# Shaping an antibody interface on a bacterial exopolyphosphatase

This site on an exopolyphosphatase from an unclassified bacterium posed a mixed chemical problem. Acidic and basic side chains lay among hydrophobic ones across helices and loops, so a binder had to cover nonpolar surface without burying charges unpartnered.

Target sequence: MGDKRMEGVFRLMRRYDGEEAHSRHVCKLALELFDQLQALHGLSALERQWLEAAALLHDIGWSQAGQAHHKASLRLILHERLPGWSDEEALIIANIARYHRKSAPRSKHRHFARLSSKRRESVICLAALLRLADGLDRLHDGRVKRITCTPANAHVRIRLAAGRDPSPALAGLEKKKELFEEHYQRKLVLDAAPA

Starting antibody Fv: VH: DVQLVESGGGLVQPGGSRKLSCSASGFSLGGYNMHWVRQAPEKGLEWVAYIRLIDSEKYYADTVKGRFTISRDDPKNTLFLQMTSLRSEDTAMYYCVRLEPFPLRNDIGFWGQGTTLTVSS VL: DIVMTQATSSVPVTPGESVSISCRSSKSVLYKGVFNFLYWFLQRPGQSPQLLIYRAEDRQSGVPDRFSGSGSGTAFTLTISRLEAEDVGVYYCMQTNKVPYTFGAGTKLELK

Folding the sequences together gives this model.
């Protein structure tokens, strides 16, 4: 059952996403962040599936005319019926994908406003991870192969295992870290390990 | 189990000084925003101070600014409130409180049992 | 400063009834457009306060589902359905959107 509903997500990604390799890699990195930061967020396998779906779908909006692909991604997710996902789950996934870049979630945003307080919390926690993962692959070349997170009281140390110069990935992470630092209440400390 | 235990209250003369302590167990207080809240006899609750997790920035109610200092000793898992120039209006039960609205801290509201400070001549 | 107002200081109650307690803030408690940073606490006689509701509508772990919170922005309500004798005490709302953090004056529920 869970595998079947992920098939619909993969179909939607393949239909609209011109950079499937990037989206799959962002998904891989986002799930690595999720798994290694479990002690901080305490979220379940269900939230992990929401992050997986949102990561695979975060860039589908580039297929639509217009400048705001993240908003287009949200509209596509809500318009396309994802078999096996409830209306609430689709709304959650759409919001995570929408907030992978640009402004932070706000209650003024129409589709975010439809969420309960607990679901807003889930969206923010997951979008923060998706932003980091997207920043790590900002050049769309898969250079970051693995990440290692070491959480502490006031910091999370992230070490990158990269196949080549990690500097663009570190810059991407620096650009994307604000939602994470604010919501996880931790400074992000970035290390680049030799390959 | 999460536990907060306040100590150091008692009787103090006006103009005197006192340092309250709050020992935490069951969690590391250096990973949370920690607060002091007080309650004068037969009165409501008044927020006093907090120390912010991410940068250890300190914030105070206007009624205590310049007289009270919040601090913590993370290795000893203890929160402090140093009070000087005490007034009769500072007479209250003082509570150590963990308040955290974010999901990353599984429990987000926990109060100690309090310690009583009495400022009287 | 955000002033928190609980207009009713005392409410006589009978077990089994539903009771609502109001709290108003002088300014919005909506933190960065996302969450209403509004708490509800119960202080029973001789005890320290106990958290019931955070973010205006979220129940703390271990709090019975007869307690519910609602409201947004500047107007908030705590509702107790099928009130029990152990629910008597003083109820406080508190905001943590802007320093200084502030409490309402409290609403006492007491048996008739």
């Amino acid at each position: 059952m869970g595998d079947k509903r992920m098939e619909g997500v993969f179909r939607l990604m393949r239909r609209y996403d011109g950079e499937e390799a990037h989206s799959r890699h962002v998904c891989k990195l986002a799930l690595e962040l999720f798994d290694q930061l479990q002690a901080l967020h305490g979220l379940s396998a269900l939230e992990r599936q929401w992050l997986e779906a949102a990561a695979l779908l975060h860039d589908i909006g580039w297929s639509q005319a217009g400048q705001a692909h993240h908003k287009a991604s949200l509209r596509l997710i809500l318009h396309e019926r994802l078999p096996g996902w409830s209306d609430e789950e689709a709304l959650i996934i759409a919001n995570i994908a929408r907030y992978h870049r640009k402004s932070a979630p706000r209650s003024k945003h129409r589709h975010f406003a439809r969420l309960s307080s607990k679901r807003r919390e889930s969206v923010i926690c997951l979008a923060a991870l998706l932003r980091l993962a997207d920043g790590l692959d900002r050049l769309h070349d898969g250079r970051v192969k693995r990440i290692t997170c070491t959480p502490a009281n006031a910091h999370v140390r992230i070490r990158l295992a990269a196949g080549r110069d990690p500097s663009p990935a570190l810059a991407g992470l620096e650009k994307k870290k604000e939602l994470f630092e604010e919501h996880y209440q931790r400074k992000l400390v970035l290390d680049a390990a030799p390959a | 189990d999460v536990q907060l235990v306040e100590s150091g209250g008692g009787l103090v003369q006006p103009g005197g000084s006192r340092k309250l302590s709050c020992s935490a167990s069951g969690f590391s207080l250096g990973g949370y925003n920690m607060h002091w809240v007080r309650q004068a006899p037969e009165k409501g609750l008044e927020w006093v101070a907090y120390i912010r997790l991410i940068d250890s920035e300190k914030y105070y109610a206007d009624t205590v600014k310049g007289r009270f200092t919040i601090s913590r000793d993370d290795p000893k898992n203890t929160l402090f409130l140093q009070m000087t120039s005490l007034r009769s209006e500072d007479t209250a039960m003082y509570y150590c409180v963990r308040l955290e609205p974010f999901p990353l801290r599984n429990d987000i509201g926990f109060w100690g049992q309090g310690t009583t400070l009495t400022v009287s001549s | 400063d955000i002033v928190m107002t609980q207009a009713t200081s005392s409410v006589p109650v009978t077990p089994g009834e539903s009771v609502s307690i109001s709290c108003r803030s002088s300014k919005s408690v909506l933190y960065k457009g996302v969450f209403n940073f509004l708490y509800w606490f119960l202080q029973r006689p001789g005890q320290s306060p106990q958290l019931l509701i955070y973010r205006a509508e979220d129940r703390q772990s271990g709090v019975p589902d007869r307690f519910s919170g609602s409201g947004s922005g500047t107007a908030f309500t705590l509702t107790i359905s099928r009130l029990e004798a152990e629910d008597v005490g003083v109820y406080y709302c508190m905001q943590t959107n802007k320093v200084p953090y502030t409490f309402g004056a409290g609403t006492k529920l007491e048996l008739k």

HC and LC mark the binder's heavy and light chains, each numbered sequentially. All structures and binding outcomes here were computed, and none was measured. Each round modified the template, meaning the best design up to that point.

## CDR-L1 at target E182

Round 1 tried LC Y31V, and predicted binding was greatly reduced. The tyrosine in CDR-L1 had hydrogen-bonded to target E182, whereas the valine variant could not be placed reliably on the target. Valine probably lacked both the reach and the donor group to engage the carboxylate.

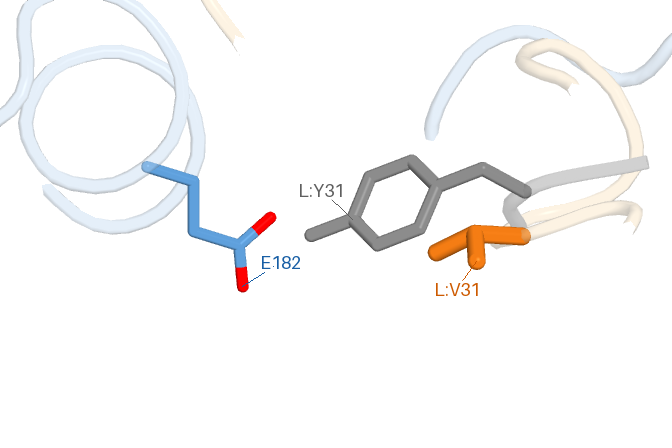
LC Y31V beside target E182, with the old side chain gray, the new one orange and target residues blue. In every panel, a dashed line is a polar contact in that particular model; the text follows the consensus of the predictions, so the two can differ.

With LC Y31L in round 2, predicted binding again fell sharply. No dependable complex emerged, suggesting that a larger aliphatic group was no substitute for tyrosine's hydrogen bond to target E182.

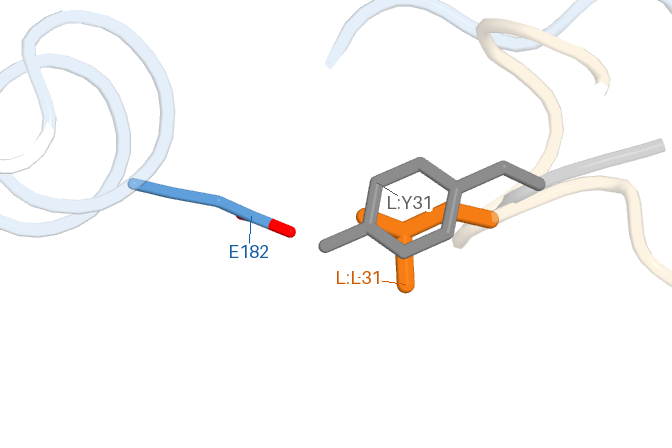
LC Y31L next to target E182.

## The CDR-H1 edge

HC G31R, in round 3, reduced predicted binding by a wide margin. The glycine had only grazed target N153. Arginine packed against that residue but brought its positive charge close to target R186, and repulsion plausibly outweighed the added packing.

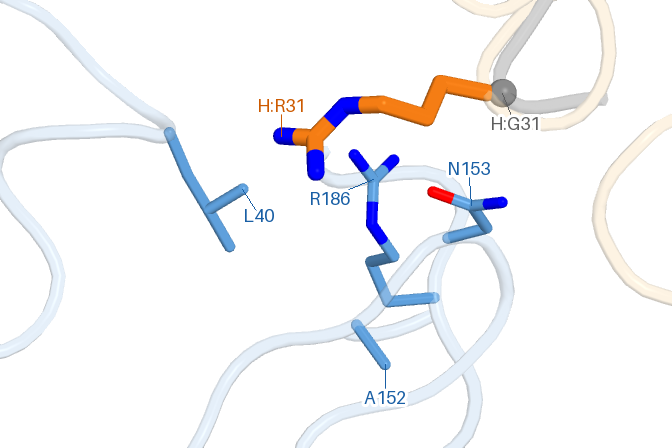
HC G31R with target L40, A152, N153 and R186.

## The light-chain contact surface

Round 4 combined HC G30L with LC V34Q+F35E, and predicted binding dropped steeply. HC G30 had only skimmed target N153, but LC V34 had packed on target F112 and I124, and LC F35 on target R120, E121, I124 and H183. The variant's placement was uncertain. Polar groups on this nonpolar patch, including an acid near target E121, were likely culprits, though no substitution was tested alone.

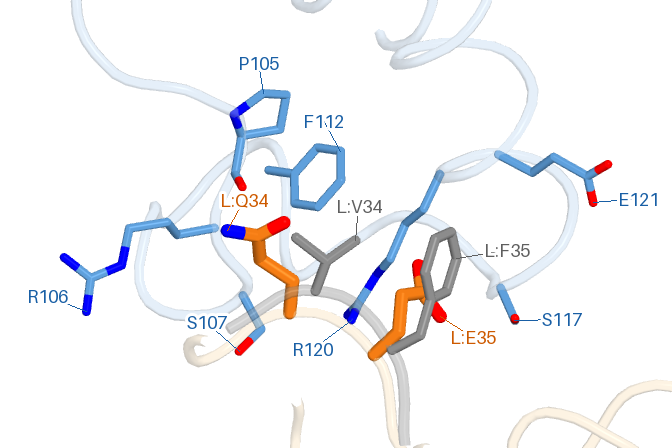
LC V34Q+F35E laid onto the earlier design's pose, near target S107, F112, R120 and E121.

Round 5 made LC D58Y, which greatly reduced predicted binding. This CDR-L2 aspartate had hydrogen-bonded to target S117 and rested against K118. The variant had no trustworthy pose, perhaps because a bulky neutral ring could not replace a compact acceptor beside a lysine.

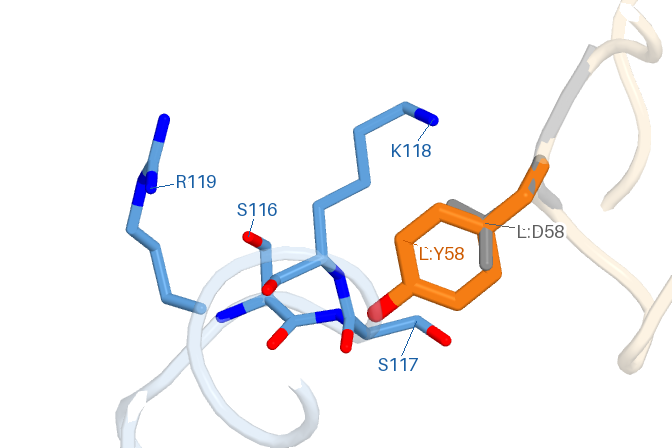
LC D58Y laid onto the earlier design's pose, beside target S116, S117, K118 and R119.

LC G33A+F35L+R55G+E57R followed in round 6, with a large reduction in predicted binding. In the template, LC G33 had made backbone hydrogen bonds with target S107, LC F35 had supplied aromatic packing, and LC R55 and E57 had hydrogen-bonded to target S117. The variant did not dock convincingly, and with both loops altered, the blame could not be assigned.

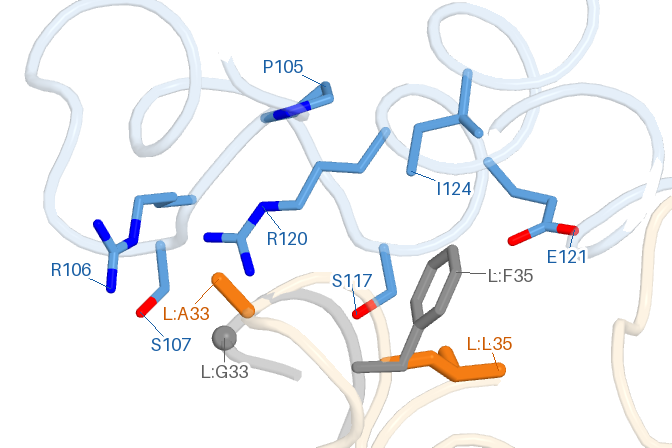
LC F35L+G33A among target R106, S107, R120, E121 and I124.

Round 7 tested LC R55K alone, and predicted binding was much reduced. Arginine had paired a salt bridge to target E121 with a hydrogen bond to target S117, despite the like charge of nearby K118. Lysine kept the charge but gave no reliable complex, suggesting that the guanidinium's reach and spread of donors mattered.

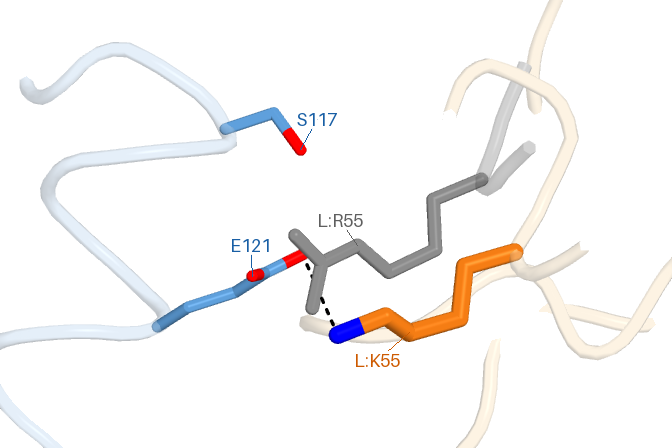
LC R55K with target S117 and E121.

In round 8, LC Y31T also cut predicted binding heavily. The binding arrangement was again unresolved. Threonine offered a hydroxyl, but probably too close to the backbone to reach target E182. All the replacements at this position lacked both tyrosine's length and its ring.

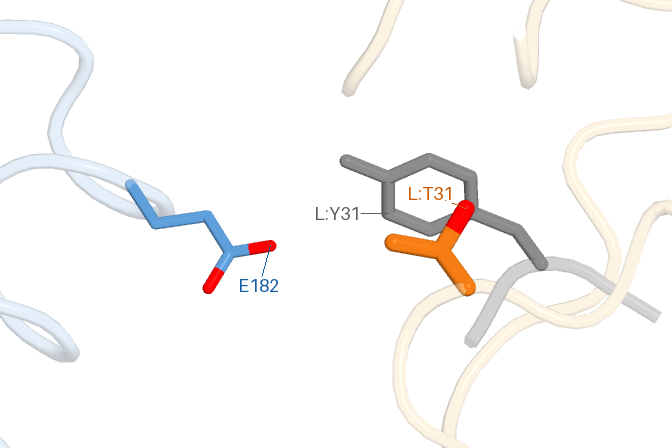
LC Y31T near target E182.

Round 9 joined HC N33H+L53V with LC D58W, and predicted binding fell far below the template's. HC N33 and L53 had made only glancing contacts around target Q185, while LC D58 had bonded to target S117. No credible pose was found. The result echoed the aromatic substitution in round 5, although the HC changes may have contributed.

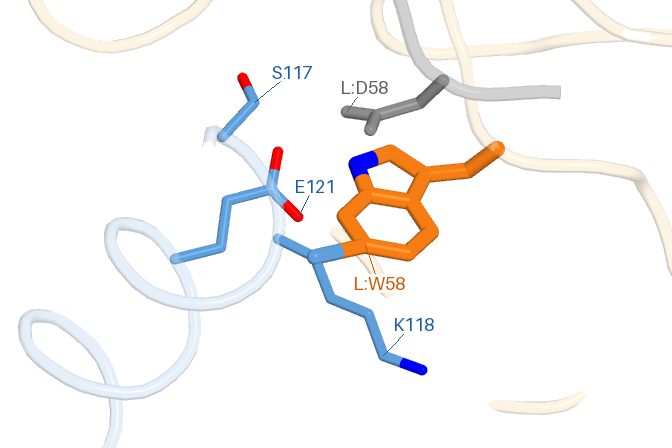
LC D58W with target S117, K118 and E121.

## CDR-H3, the CDR-L1 tip and the periphery

Round 10 introduced HC P101R+N106W with LC G33D+V34I, and predicted binding improved. LC D33 preserved glycine's backbone hydrogen bonds with target S107 and added a salt bridge to target R106. LC I34 kept valine's packing on target F112 and I124 and its backbone bond to R120.

In CDR-H3, HC W106 brushed target G42 where asparagine had made no stable contact, and HC position 101 stayed out of steady contact. The added ion pair and larger nonpolar groups were plausible contributors, but none was isolated. All four substitutions entered the template.

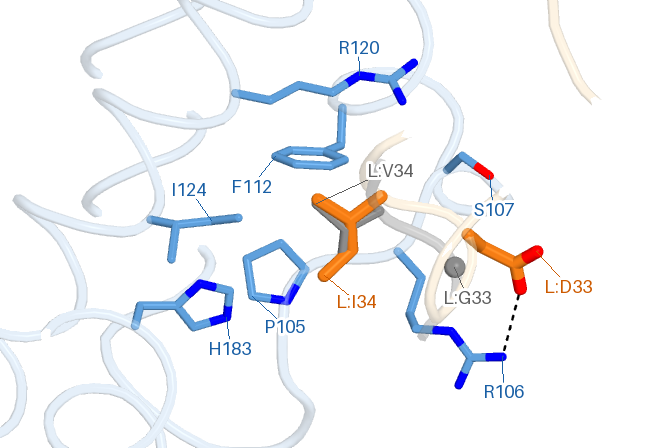
LC V34I+G33D with target R106, S107, F112, R120 and I124.

Predicted binding improved with HC S28T+E57K and LC R59L in round 11, and these too were carried forward. HC S28 had hydrogen-bonded to target N153, which threonine merely grazed. The other two positions made no lasting target contact before or after, so the contacts did not explain the gain.

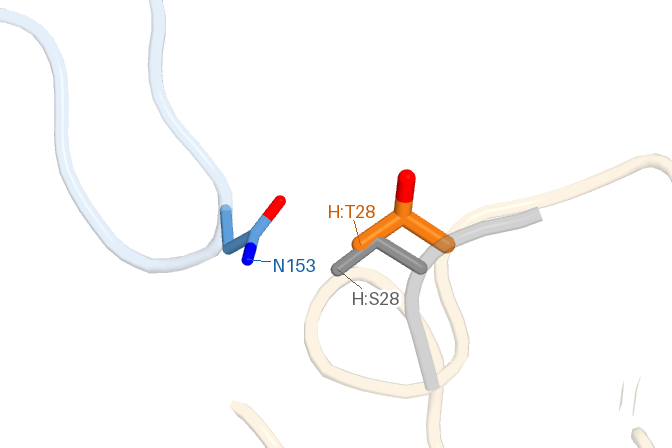
HC S28T beside target N153.

Round 12 applied HC L104I+W106N and LC D33G+I34A, and predicted binding was sharply reduced. In the current template, HC L104 packed on target H41 and C125 and made a backbone hydrogen bond to E121. Isoleucine lost that bond and packed instead on target L40, H41 and Y184. Restoring HC N106 removed tryptophan's packing, by then on target A39 and L40.

LC G33 kept the bonds to target S107 but gave up the R106 salt bridge, while LC A34 was left with faint contacts in place of isoleucine's packing. Elsewhere, LC R55 lost its bond to target S117. New contacts from HC N33 to target Q185 and from HC F102 to target E182 apparently could not offset these scattered losses.

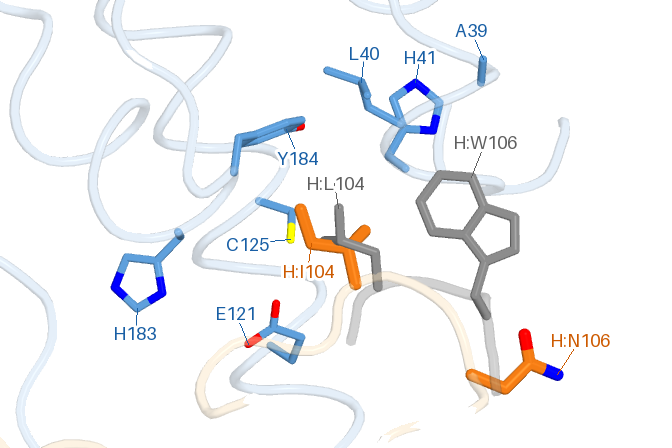
HC L104I+W106N with target A39, L40, H41, E121, C125 and Y184.

For HC L53I+R105Q with LC R55N in round 13, predicted binding was far lower. HC L53 had packed on target A154, HC R105 on target H41 and G42, and LC R55 had bridged target S117 and E121. The variant's pose was unreliable. Losing LC R55 might have sufficed, given round 7, so the HC substitutions could not be judged separately.

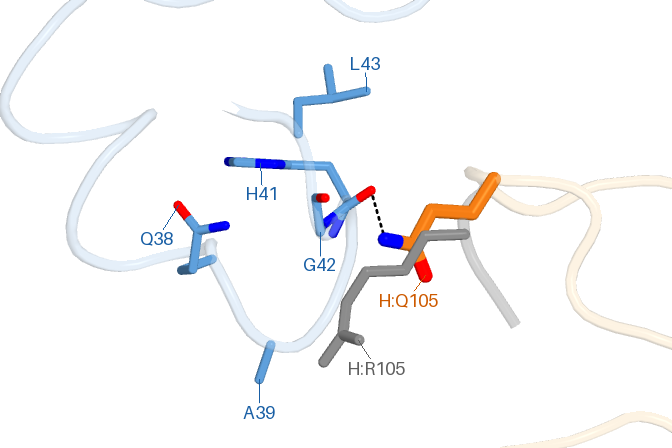
HC R105Q near target Q38, A39, H41, G42 and L43.

Round 14 brought together HC G31I+F102P and LC F35L+D58N, greatly reducing predicted binding. HC F102 had packed on target H183 and Q185, and LC F35 on target R120, E121 and I124. HC G31 had lightly touched target N153 and R186, and LC D58 had bonded to target S117. No convincing complex remained. Removing both aromatic rings was a plausible cause, but the other changes could also have mattered.

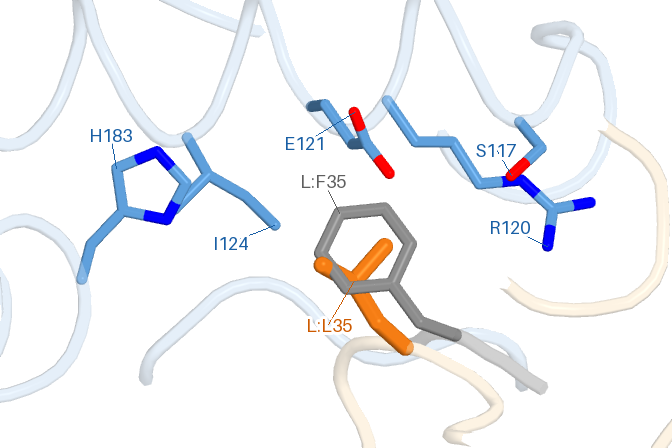
LC F35L with target S117, R120, E121, I124 and H183.

HC D107R, in round 15, improved predicted binding and was kept. Neither side chain held a steady target contact, but nearby HC R105 gained a backbone-to-backbone hydrogen bond with target H41. The charge reversal may have acted indirectly, by changing how CDR-H3 sat.

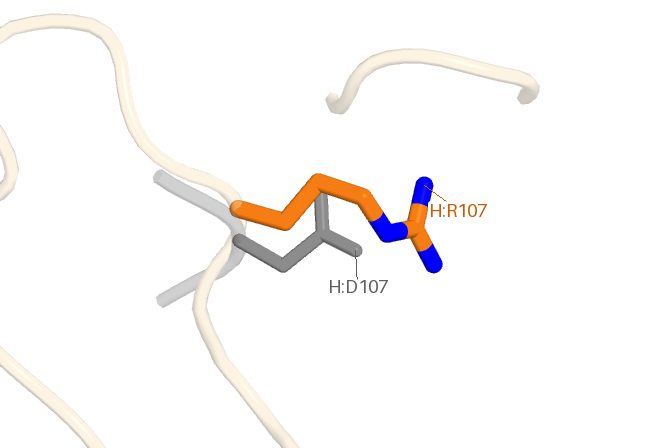
HC D107R, with no target residue close enough to be drawn.

## What this target wants from a binder

The best design came from round 15 and carried HC S28T+E57K+P101R+N106W+D107R and LC G33D+V34I+R59L. Its predicted binding was greatly improved over the start, and its interface was modelled with confidence.

Final sequence: VH: DVQLVESGGGLVQPGGSRKLSCSASGFTLGGYNMHWVRQAPEKGLEWVAYIRLIDSKKYYADTVKGRFTISRDDPKNTLFLQMTSLRSEDTAMYYCVRLERFPLRWRIGFWGQGTTLTVSS VL: DIVMTQATSSVPVTPGESVSISCRSSKSVLYKDIFNFLYWFLQRPGQSPQLLIYRAEDLQSGVPDRFSGSGSGTAFTLTISRLEAEDVGVYYCMQTNKVPYTFGAGTKLELK

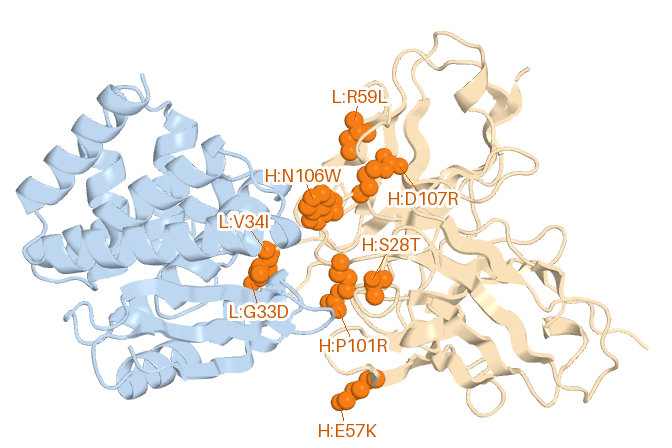
The whole final complex, with the target pale blue, the binder pale orange and side chains that differ from the start as orange spheres.

On the light chain, the predictions favored long hydrogen-bond donors facing the target's acids: LC Y31 at E182, accompanied by the LC K32 salt bridge, and LC R55 at E121 and S117. A small acid at LC 58 also suited target S117, alongside LC E57. These preferences at LC 31, 55 and 58 had support from single substitutions. Grouped changes pointed to hydrophobic LC I34 and F35 around target I124, and to LC D33 beside target R106, although its salt bridge did not persist in the final model.

On the heavy chain, the favored design placed nonpolar HC L53, I54 and F102 around target A154 and the H183 to K187 stretch, HC L104 against target H41, C125 and Y184, and HC W106 on target A39, L40 and G42. HC R105 formed salt bridges with target E47 and E121, and arginine was preferred to aspartate just behind the interface at HC 107.

The predictions argued against short or aliphatic replacements for LC Y31, lysine at LC 55, aromatic bulk at LC 58, and arginine at HC 31 near target R186. More tentatively, they disfavored shrinking the hydrophobic side chains at LC 34 and 35 or making them polar.